User: A phenylalanine on one of the target's helices lies against several side chains of my nanobody. The target is a polymerase nucleotidyl transferase domain-containing protein from Lentisphaerota, possibly just one domain of it.

Target: MCQLDRLQLLKAEIRRIAHRHHVSRIFVFGSCARREETPESDIDFLAEFNDNASLFDQIGMQQALSDMLKCKVDVIPSTSLSDPDFGAGVQKDMVAL

Starting nanobody: QVQLQESGGGLVQAGGSLRLSCAASGRTFSIVDFAWFRQTPGKEREFVAAIRWSDGDTLYADSVKGRLTISRGNAKNTVSLQMNVLKPDDTAVYYCAAAAGVASRNYRYWGQGTQVTVSS

Predicted starting complex, target first:
């Protein structure tokens, strides 16, 4: 089972963690979203944080997802999409959970 | 503007303890989180611990859980890092950081760092 399929099976749990950290929508991007991951690949999440969120929530969500999924997780805020080098690639490949 | 000043670093034997302190001054009412990071030469700055100022909730890197404790300090607008059972791998420059205002993707304010050296 690939990571993207695994994440879809766990999306209720992932959304619960996201809401605890003031995230309205969560997406997968990078190699997992393209189904190109290796066993060593990180899982890249893009998160839409609400206005009351802080870096505490970004770090806390990253740790909670990593603990639940038993692998390295990066949580990137959706405001990073405004960076032209980052945003163009991510918007093309990201998958909603 | 917020200014951060770390103190409490130094030389300690492995297994020993240190207490770092970070004092904030300036427009401190806007601070929402404090954090500690550390850095060794040639490596990227590493997250250590964070505290949400509104409710005192805390987060820790896995490498320091159970040994390091972030808390509010005794003085106003001060955060502490109690460091117990120190290992040589804990040797680093420790930076205090603060996030301010509405949701920020980076810590906006940083101290100049305090050296912690753990000898065997």
């Amino acid at each position: 089972m690939c990571q993207l399929d695994r994440l879809q099976l766990l999306k209720a749990e992932i959304r619960r963690i996201a809401h605890r950290h003031h995230v309205s929508r969560i997406f997968v991007f990078g190699s997992c979203a393209r189904r190109e991951e290796t066993p060593e690949s990180d899982i890249d999440f893009l998160a839409e944080f609400n206005d009351n969120a802080s870096l505490f929530d970004q770090i806390g969500m990253q740790q909670a997802l990593s603990d639940m999924l038993k692998c390295k997780v990066d949580v990137i805020p959706s405001t990073s999409l405004s960076d032209p080098d980052f945003g163009a690639g991510v918007q093309k490949d990201m998958v909603a959970l | 503007q917020v200014q951060l000043q770390e103190s409490g670093g130094g030389l300690v034997q492995a297994g020993g303890s240190l207490r770092l302190s970070c004092a904030a001054s300036g427009r401190t009412f806007s601070i929402v989180d404090f954090a500690w990071f550390r850095q060794t030469p040639g490596k990227e700055r590493e997250f250590v611990a964070a505290i949400r100022w509104s409710d005192g909730d805390t987060l820790y890197a896995d490498s320091v859980k159970g040994r390091l404790t972030i808390s509010r300090g005794n003085a106003k607008n001060t955060v502490s890092l109690q460091m117990n059972v120190l290992k040589p791998d804990d040797t680093a420059v420790y930076y205090c950081a603060a996030a301010a205002g509405v949701a920020s993707r980076n810590y906006r304010y940083w101290g100049q760092g305090t050296q912690v050296t753990v000898s065997s």

What surrounds that residue?

Reply: It is target F56, numbering each chain sequentially rather than by an antibody scheme. Binder D33 in CDR1 and A50, R52, D57 and L59 in CDR2 gather around it. CDR3 reaches target F49, D51, L55 and P77, while the framework meets target I59 and Q63. All structures and binding effects here are computed predictions, not experimental findings.

User: Binder V102, in CDR3, only grazes target D51. Would V102I likely compromise the hold on the target?

Reply: Unlikely; the predicted hold stays about the same. Isoleucine rests more fully against target D51, but an extra methyl group probably gains little beside a charged side chain. The starting design remains the parent, the best so far, on which each mutant is built.

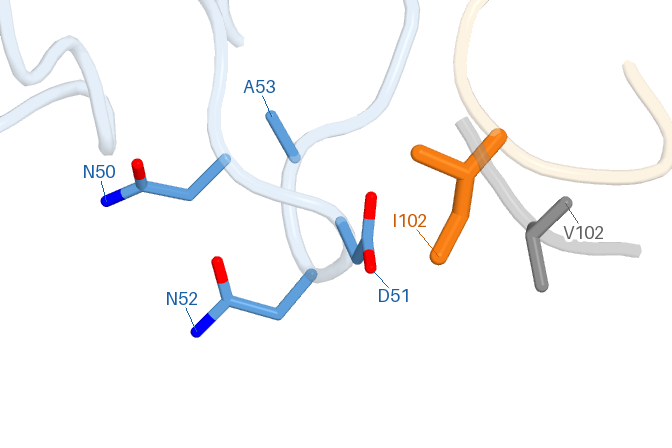
Binder V102I near target N50, D51, N52 and A53, with the old side chain gray, the new one orange and target residues blue. Dashes in these pictures mark polar contacts in a single prediction; the description keeps to bonds found in a majority of the models.

User: Now combine V102I with D55S in CDR2 and G101R in CDR3, where neither old residue has a steady target contact. Which direction does binding move?

Reply: Upward, in the prediction, so this mutant becomes the parent. The pose shifts: binder R101 and I102 brush target D51 and A53, S55 makes no lasting contact, and binder R52 gains a hydrogen bond to target S54. Trading negative charge for positive may suit this acidic site, though no single edit can be credited.

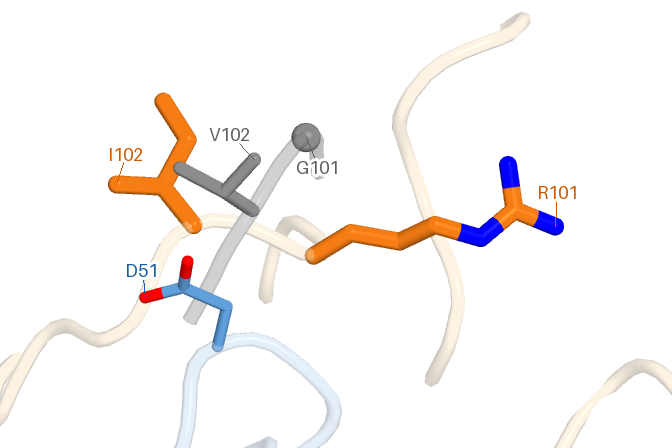
Binder V102I and G101R beside target D51.

User: Binder I51, in CDR2, lightly touches target F56. In the model, does I51V tighten or loosen the complex?

Reply: Neither; the modelled complex is about as stable, and the parent stays. Valine makes the same glancing contact, so the missing methyl group probably does little for the interface.

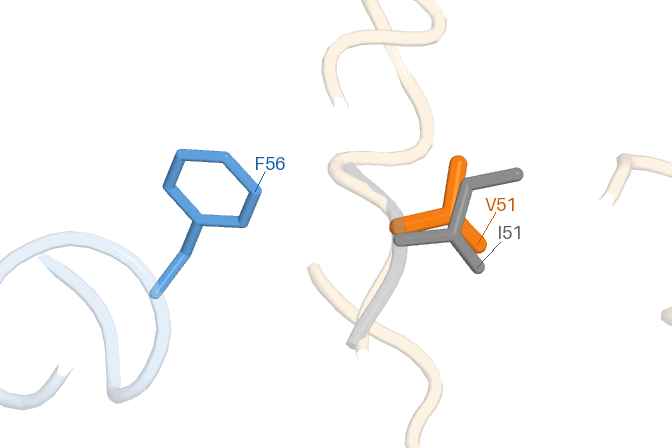
Binder I51V near target F56.

User: Binder R52 lies against target F56, hydrogen-bonds to target S54 and forms a salt bridge with target D57. Would R52F weaken the hold?

Reply: Yes, the predicted hold is far weaker, and the edit is dropped. The mutant has no reliable pose. Phenylalanine could in principle stack on the target's ring, but it supplies neither a charge nor a hydrogen-bond donor, which likely explains the loss.

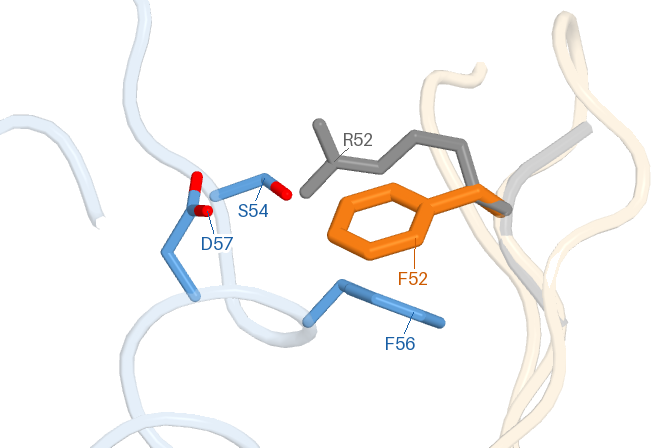
Binder R52F, overlaid on the parent's pose, with target S54, F56 and D57.

User: Binder D33 hydrogen-bonds to target S54 and the backbone of target F56, and also presses against F56. Which way does binding go with D33P?

Reply: Sharply downward in the prediction, so aspartate stays. The model cannot place this mutant confidently. Proline's side chain accepts no hydrogen bonds, and its ring may also distort CDR1.

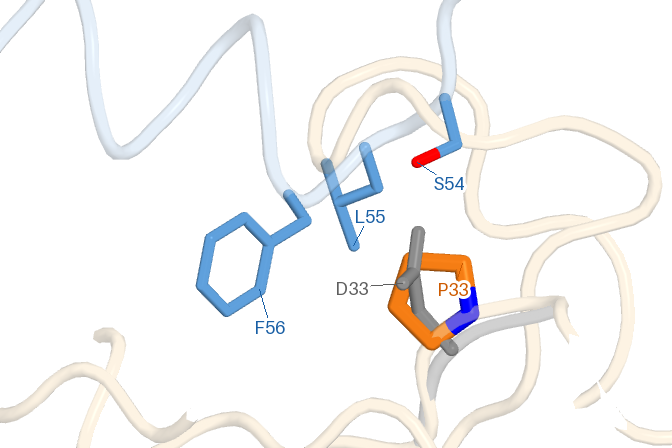
Binder D33P, overlaid on the parent's pose, with target S54, L55 and F56.

User: Binder A103, in CDR3, just reaches target D51. Does A103K tighten or loosen the modelled complex?

Reply: It tightens the modelled complex greatly, giving a new parent. Lysine lies along target D51 and forms a salt bridge with it, probably the main benefit. Binder A99 also settles against target L55, and binder R101 hydrogen-bonds to the backbone of target N52. The gain comes despite binder D62 drawing near the similarly charged target D67.

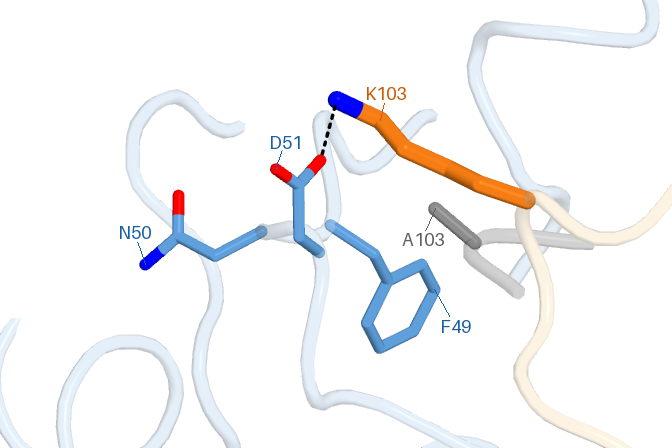
Binder A103K beside target F49, N50 and D51.

User: Binder R108, also in CDR3, rests on target L55. Would R108L compromise the hold?

Reply: Unlikely; the hold is predicted to tighten, and the edit is carried forward. Leucine only skims target L55, so the contacts do not explain the improvement. An uncharged side chain may simply sit more comfortably near this hydrophobic spot.

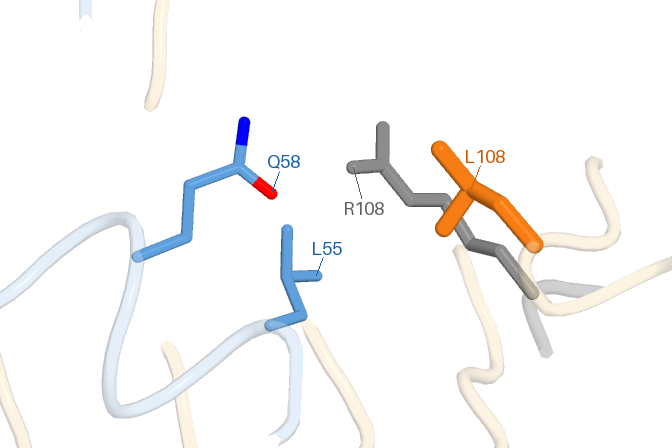
Binder R108L near target L55 and Q58.

User: Next door, binder Y107 brushes target Q58 and P77. Where does Y107W take binding?

Reply: Nowhere; predicted binding stays roughly flat, and tyrosine is retained. Tryptophan leans on target L55 instead, perhaps exchanging one modest contact for another.

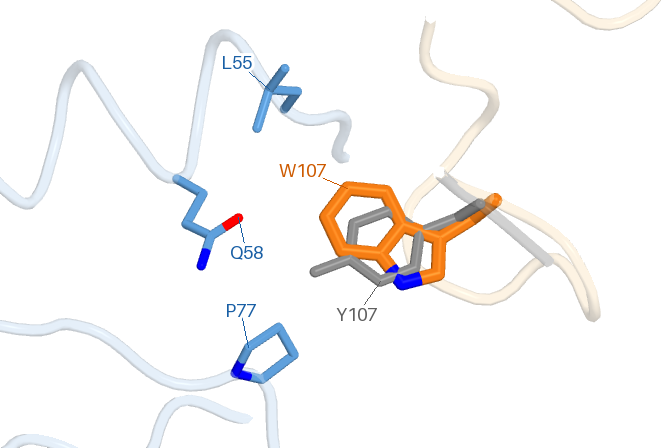
Binder Y107W with target L55, Q58 and P77.

User: Consider V32L, R101N and K103R together. Binder V32 in CDR1 grazes target S54, R101 rests on target N52, and K103 pairs with target D51. Is the modelled complex tighter or looser?

Reply: It is looser in the model, so the parent stands. Binder L32 meets target S54 more fully, and N101 hydrogen-bonds to the backbone of target D51. Binder R103 keeps the salt bridge and reaches target F49 and N50, while binder I102 gains contact with target Q58. These contacts do not account for the decline, and no one edit can be blamed.

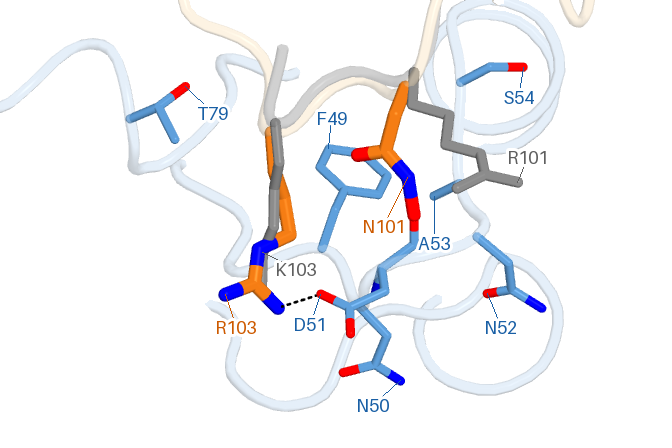
Binder K103R and R101N beside the target stretch from F49 to S54, and T79.

User: In this parent, binder D33 hydrogen-bonds to the backbone of target L55 as well as to target S54 and F56. Would D33E compromise the hold?

Reply: Yes, severely, according to the prediction, and it is discarded. No dependable pose emerges. Glutamate keeps the charge but adds a methylene, suggesting that the carboxylate must sit at just the right distance from the target backbone.

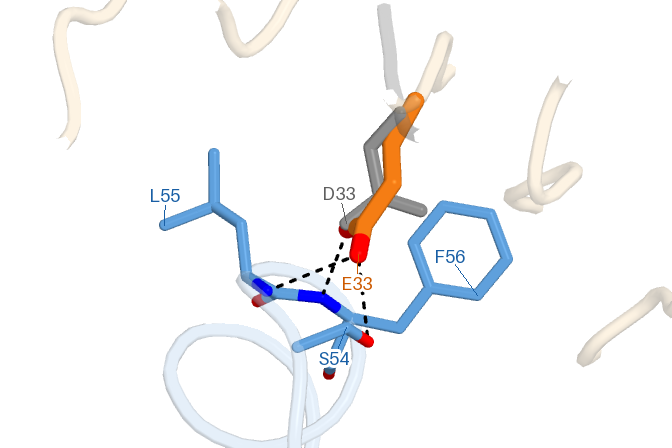
Binder D33E with target S54, L55 and F56.

User: Take D57R, K103G and L108R. Binder D57 lies against target F56, K103 bridges to target D51, and L108 skims target L55. Which direction does binding move?

Reply: Steeply downward, as predicted by the model, so none is kept. Binder R57 still meets target F56, but G103 and R108 have no steady contacts. Binder D33 loses its bond to the target L55 backbone, and binder I102 leaves target P77. Removing the salt bridge and reversing the earlier leucine gain probably both contribute; the effect of D57R cannot be separated.

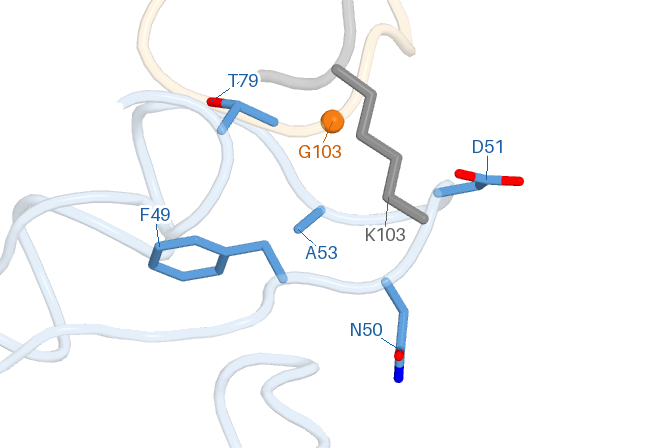
Binder K103G near target F49, N50, D51, A53 and T79.

User: Binder T58, in CDR2, makes slight contact with target F56. Does T58S tighten or loosen the complex?

Reply: Neither; the modelled complex is essentially unchanged, as is the parent. Serine keeps that light touch, so threonine's methyl group seems dispensable.

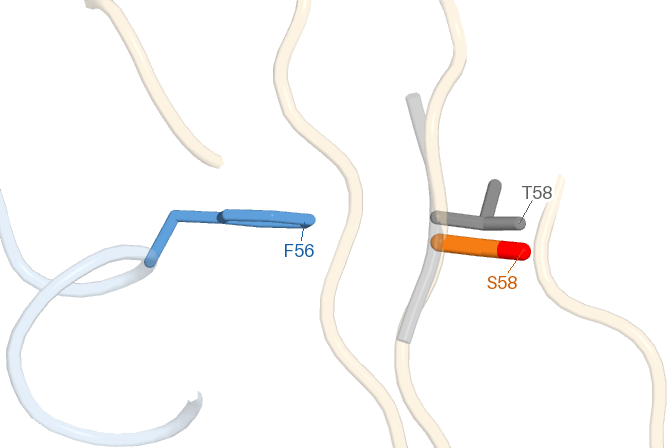
Binder T58S near target F56.

User: What about I51L, I102A and Y107H? Binder I51 grazes target F56, and Y107 brushes target Q58 and P77. Binder I102 now nestles among target F49, A53, S54 and P77, with a backbone-to-backbone hydrogen bond to A53. Would the hold suffer?

Reply: Yes, the expected hold is much weaker, and the parent is kept. Binder L51 still grazes target F56, but A102 and H107 lose steady contact, and binder K103 loses target D51 along with the salt bridge. Binder N106 gains a hydrogen bond to the target A53 backbone and binder L108 rests on target L55, without compensating. Isoleucine's bulk may anchor CDR3, though this mutant does not isolate it.

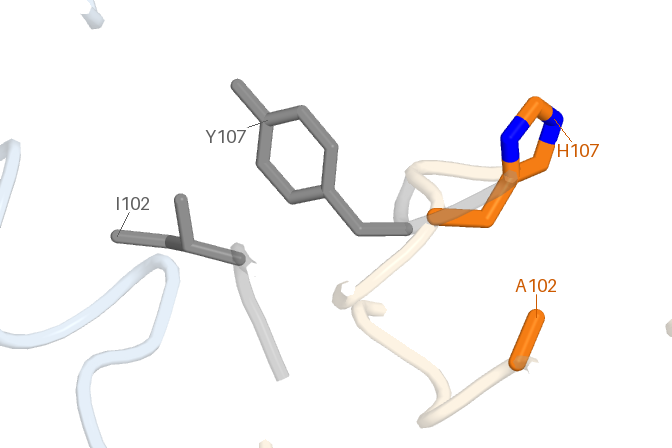
Binder I102A and Y107H, with the parent overlaid on the new pose and no target residue close enough to draw.

User: In CDR2, A50 lightly touches target F56 and I59, binder D57 lies against target F56, and binder L59 presses on both. Which way does binding move with A50S, D57N and L59H?

Reply: Far downward in the prediction, so these are left behind. The binder adopts a different pose, with S50 brushing target S54, H59 against target N52, and N57 lacking a steady partner. More polar residues at binder positions 50 and 59 plausibly suit the hydrophobic patch poorly, but the individual effects are unresolved.

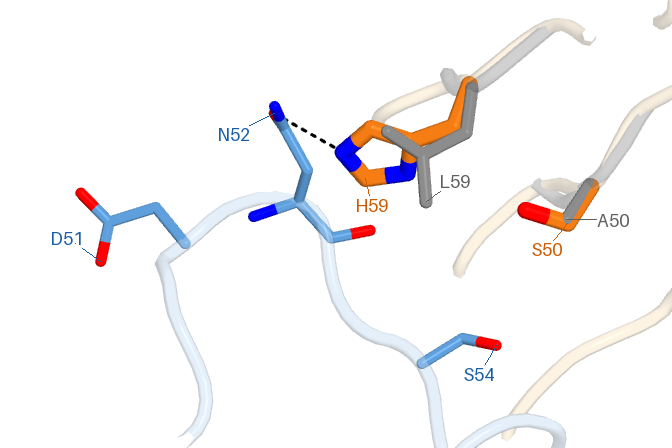
Binder L59H and A50S near target D51, N52 and S54, with the parent overlaid on the new pose.

User: Back at binder D33, with its hydrogen bonds to target S54, L55 and F56, does D33Y tighten or loosen the complex?

Reply: It loosens the modelled complex drastically and is not adopted. No convincing pose is found. Tyrosine is probably too bulky here, and like proline and glutamate it cannot put a carboxylate where aspartate does.

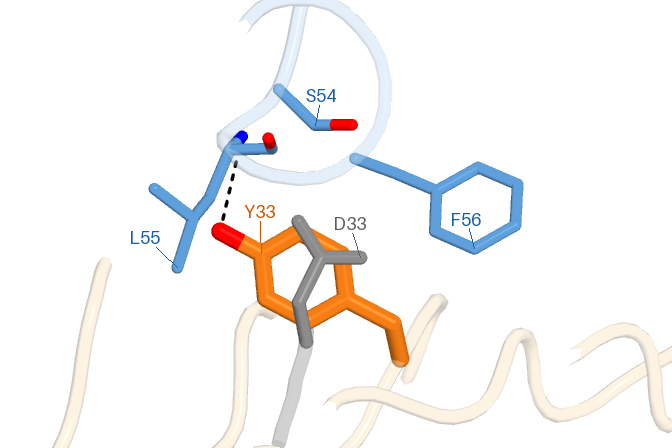
Binder D33Y with target S54, L55 and F56.

User: Binder L59 sits against target F56 and I59. Would L59Y on its own compromise the hold?

Reply: Yes, the computed hold falls a long way, so leucine stays. The model settles on no trustworthy pose. As with histidine, a rigid ring bearing a polar group may fit this patch less well than a compact aliphatic side chain.

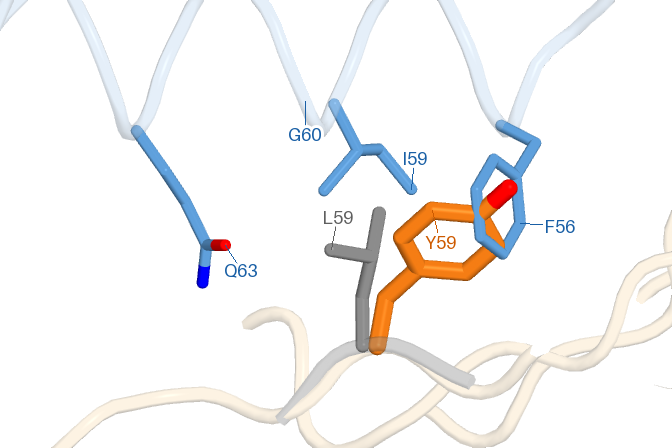
Binder L59Y, overlaid on the parent's pose, with target F56, I59, G60 and Q63.

User: Which design comes out best overall?

Reply: The one carrying D55S, G101R, V102I, A103K and R108L. Its predicted binding is far better than the starting design's, with moderate confidence in the interface.

Final nanobody: QVQLQESGGGLVQAGGSLRLSCAASGRTFSIVDFAWFRQTPGKEREFVAAIRWSSGDTLYADSVKGRLTISRGNAKNTVSLQMNVLKPDDTAVYYCAAAARIKSRNYLYWGQGTQVTVSS

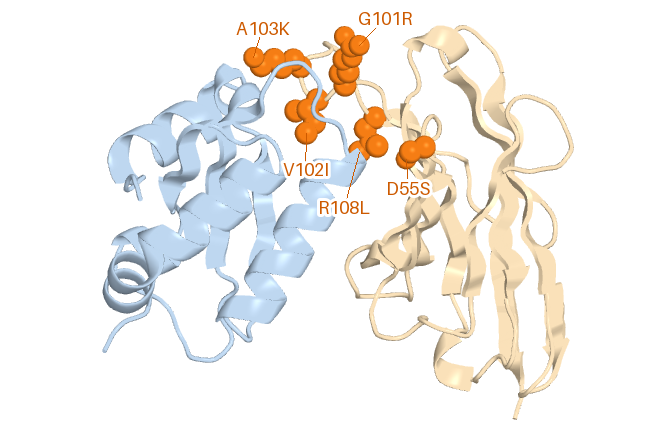
The final complex, with the target pale blue, the binder pale orange and side chains that differ from the start as orange spheres.

User: So what does this target want from a binder?

Reply: The predictions favor a close fit around target F56. Binder position 33 wants aspartate, hydrogen-bonding to target S54 and the backbone of L55 and F56. Position 52 favors arginine, which reaches target S54, F56 and D57, and position 59 favors leucine against target F56 and I59.

In CDR3, the predictions favor lysine at 103 opposite target D51 and leucine over arginine at 108. Isoleucine at 102 fills the space by target F49 and P77, although its own contribution is unproven. Framework F47, Y60 and E44 meet target I59, Q63 and K72 respectively, but are untested.

Conservative edits at binder 51, 58 and 107, made singly, change little. The predictions argue against replacing binder D33, even with glutamate, putting aromatic rings at binder 52 or 59, or giving up the salt bridge to target D51.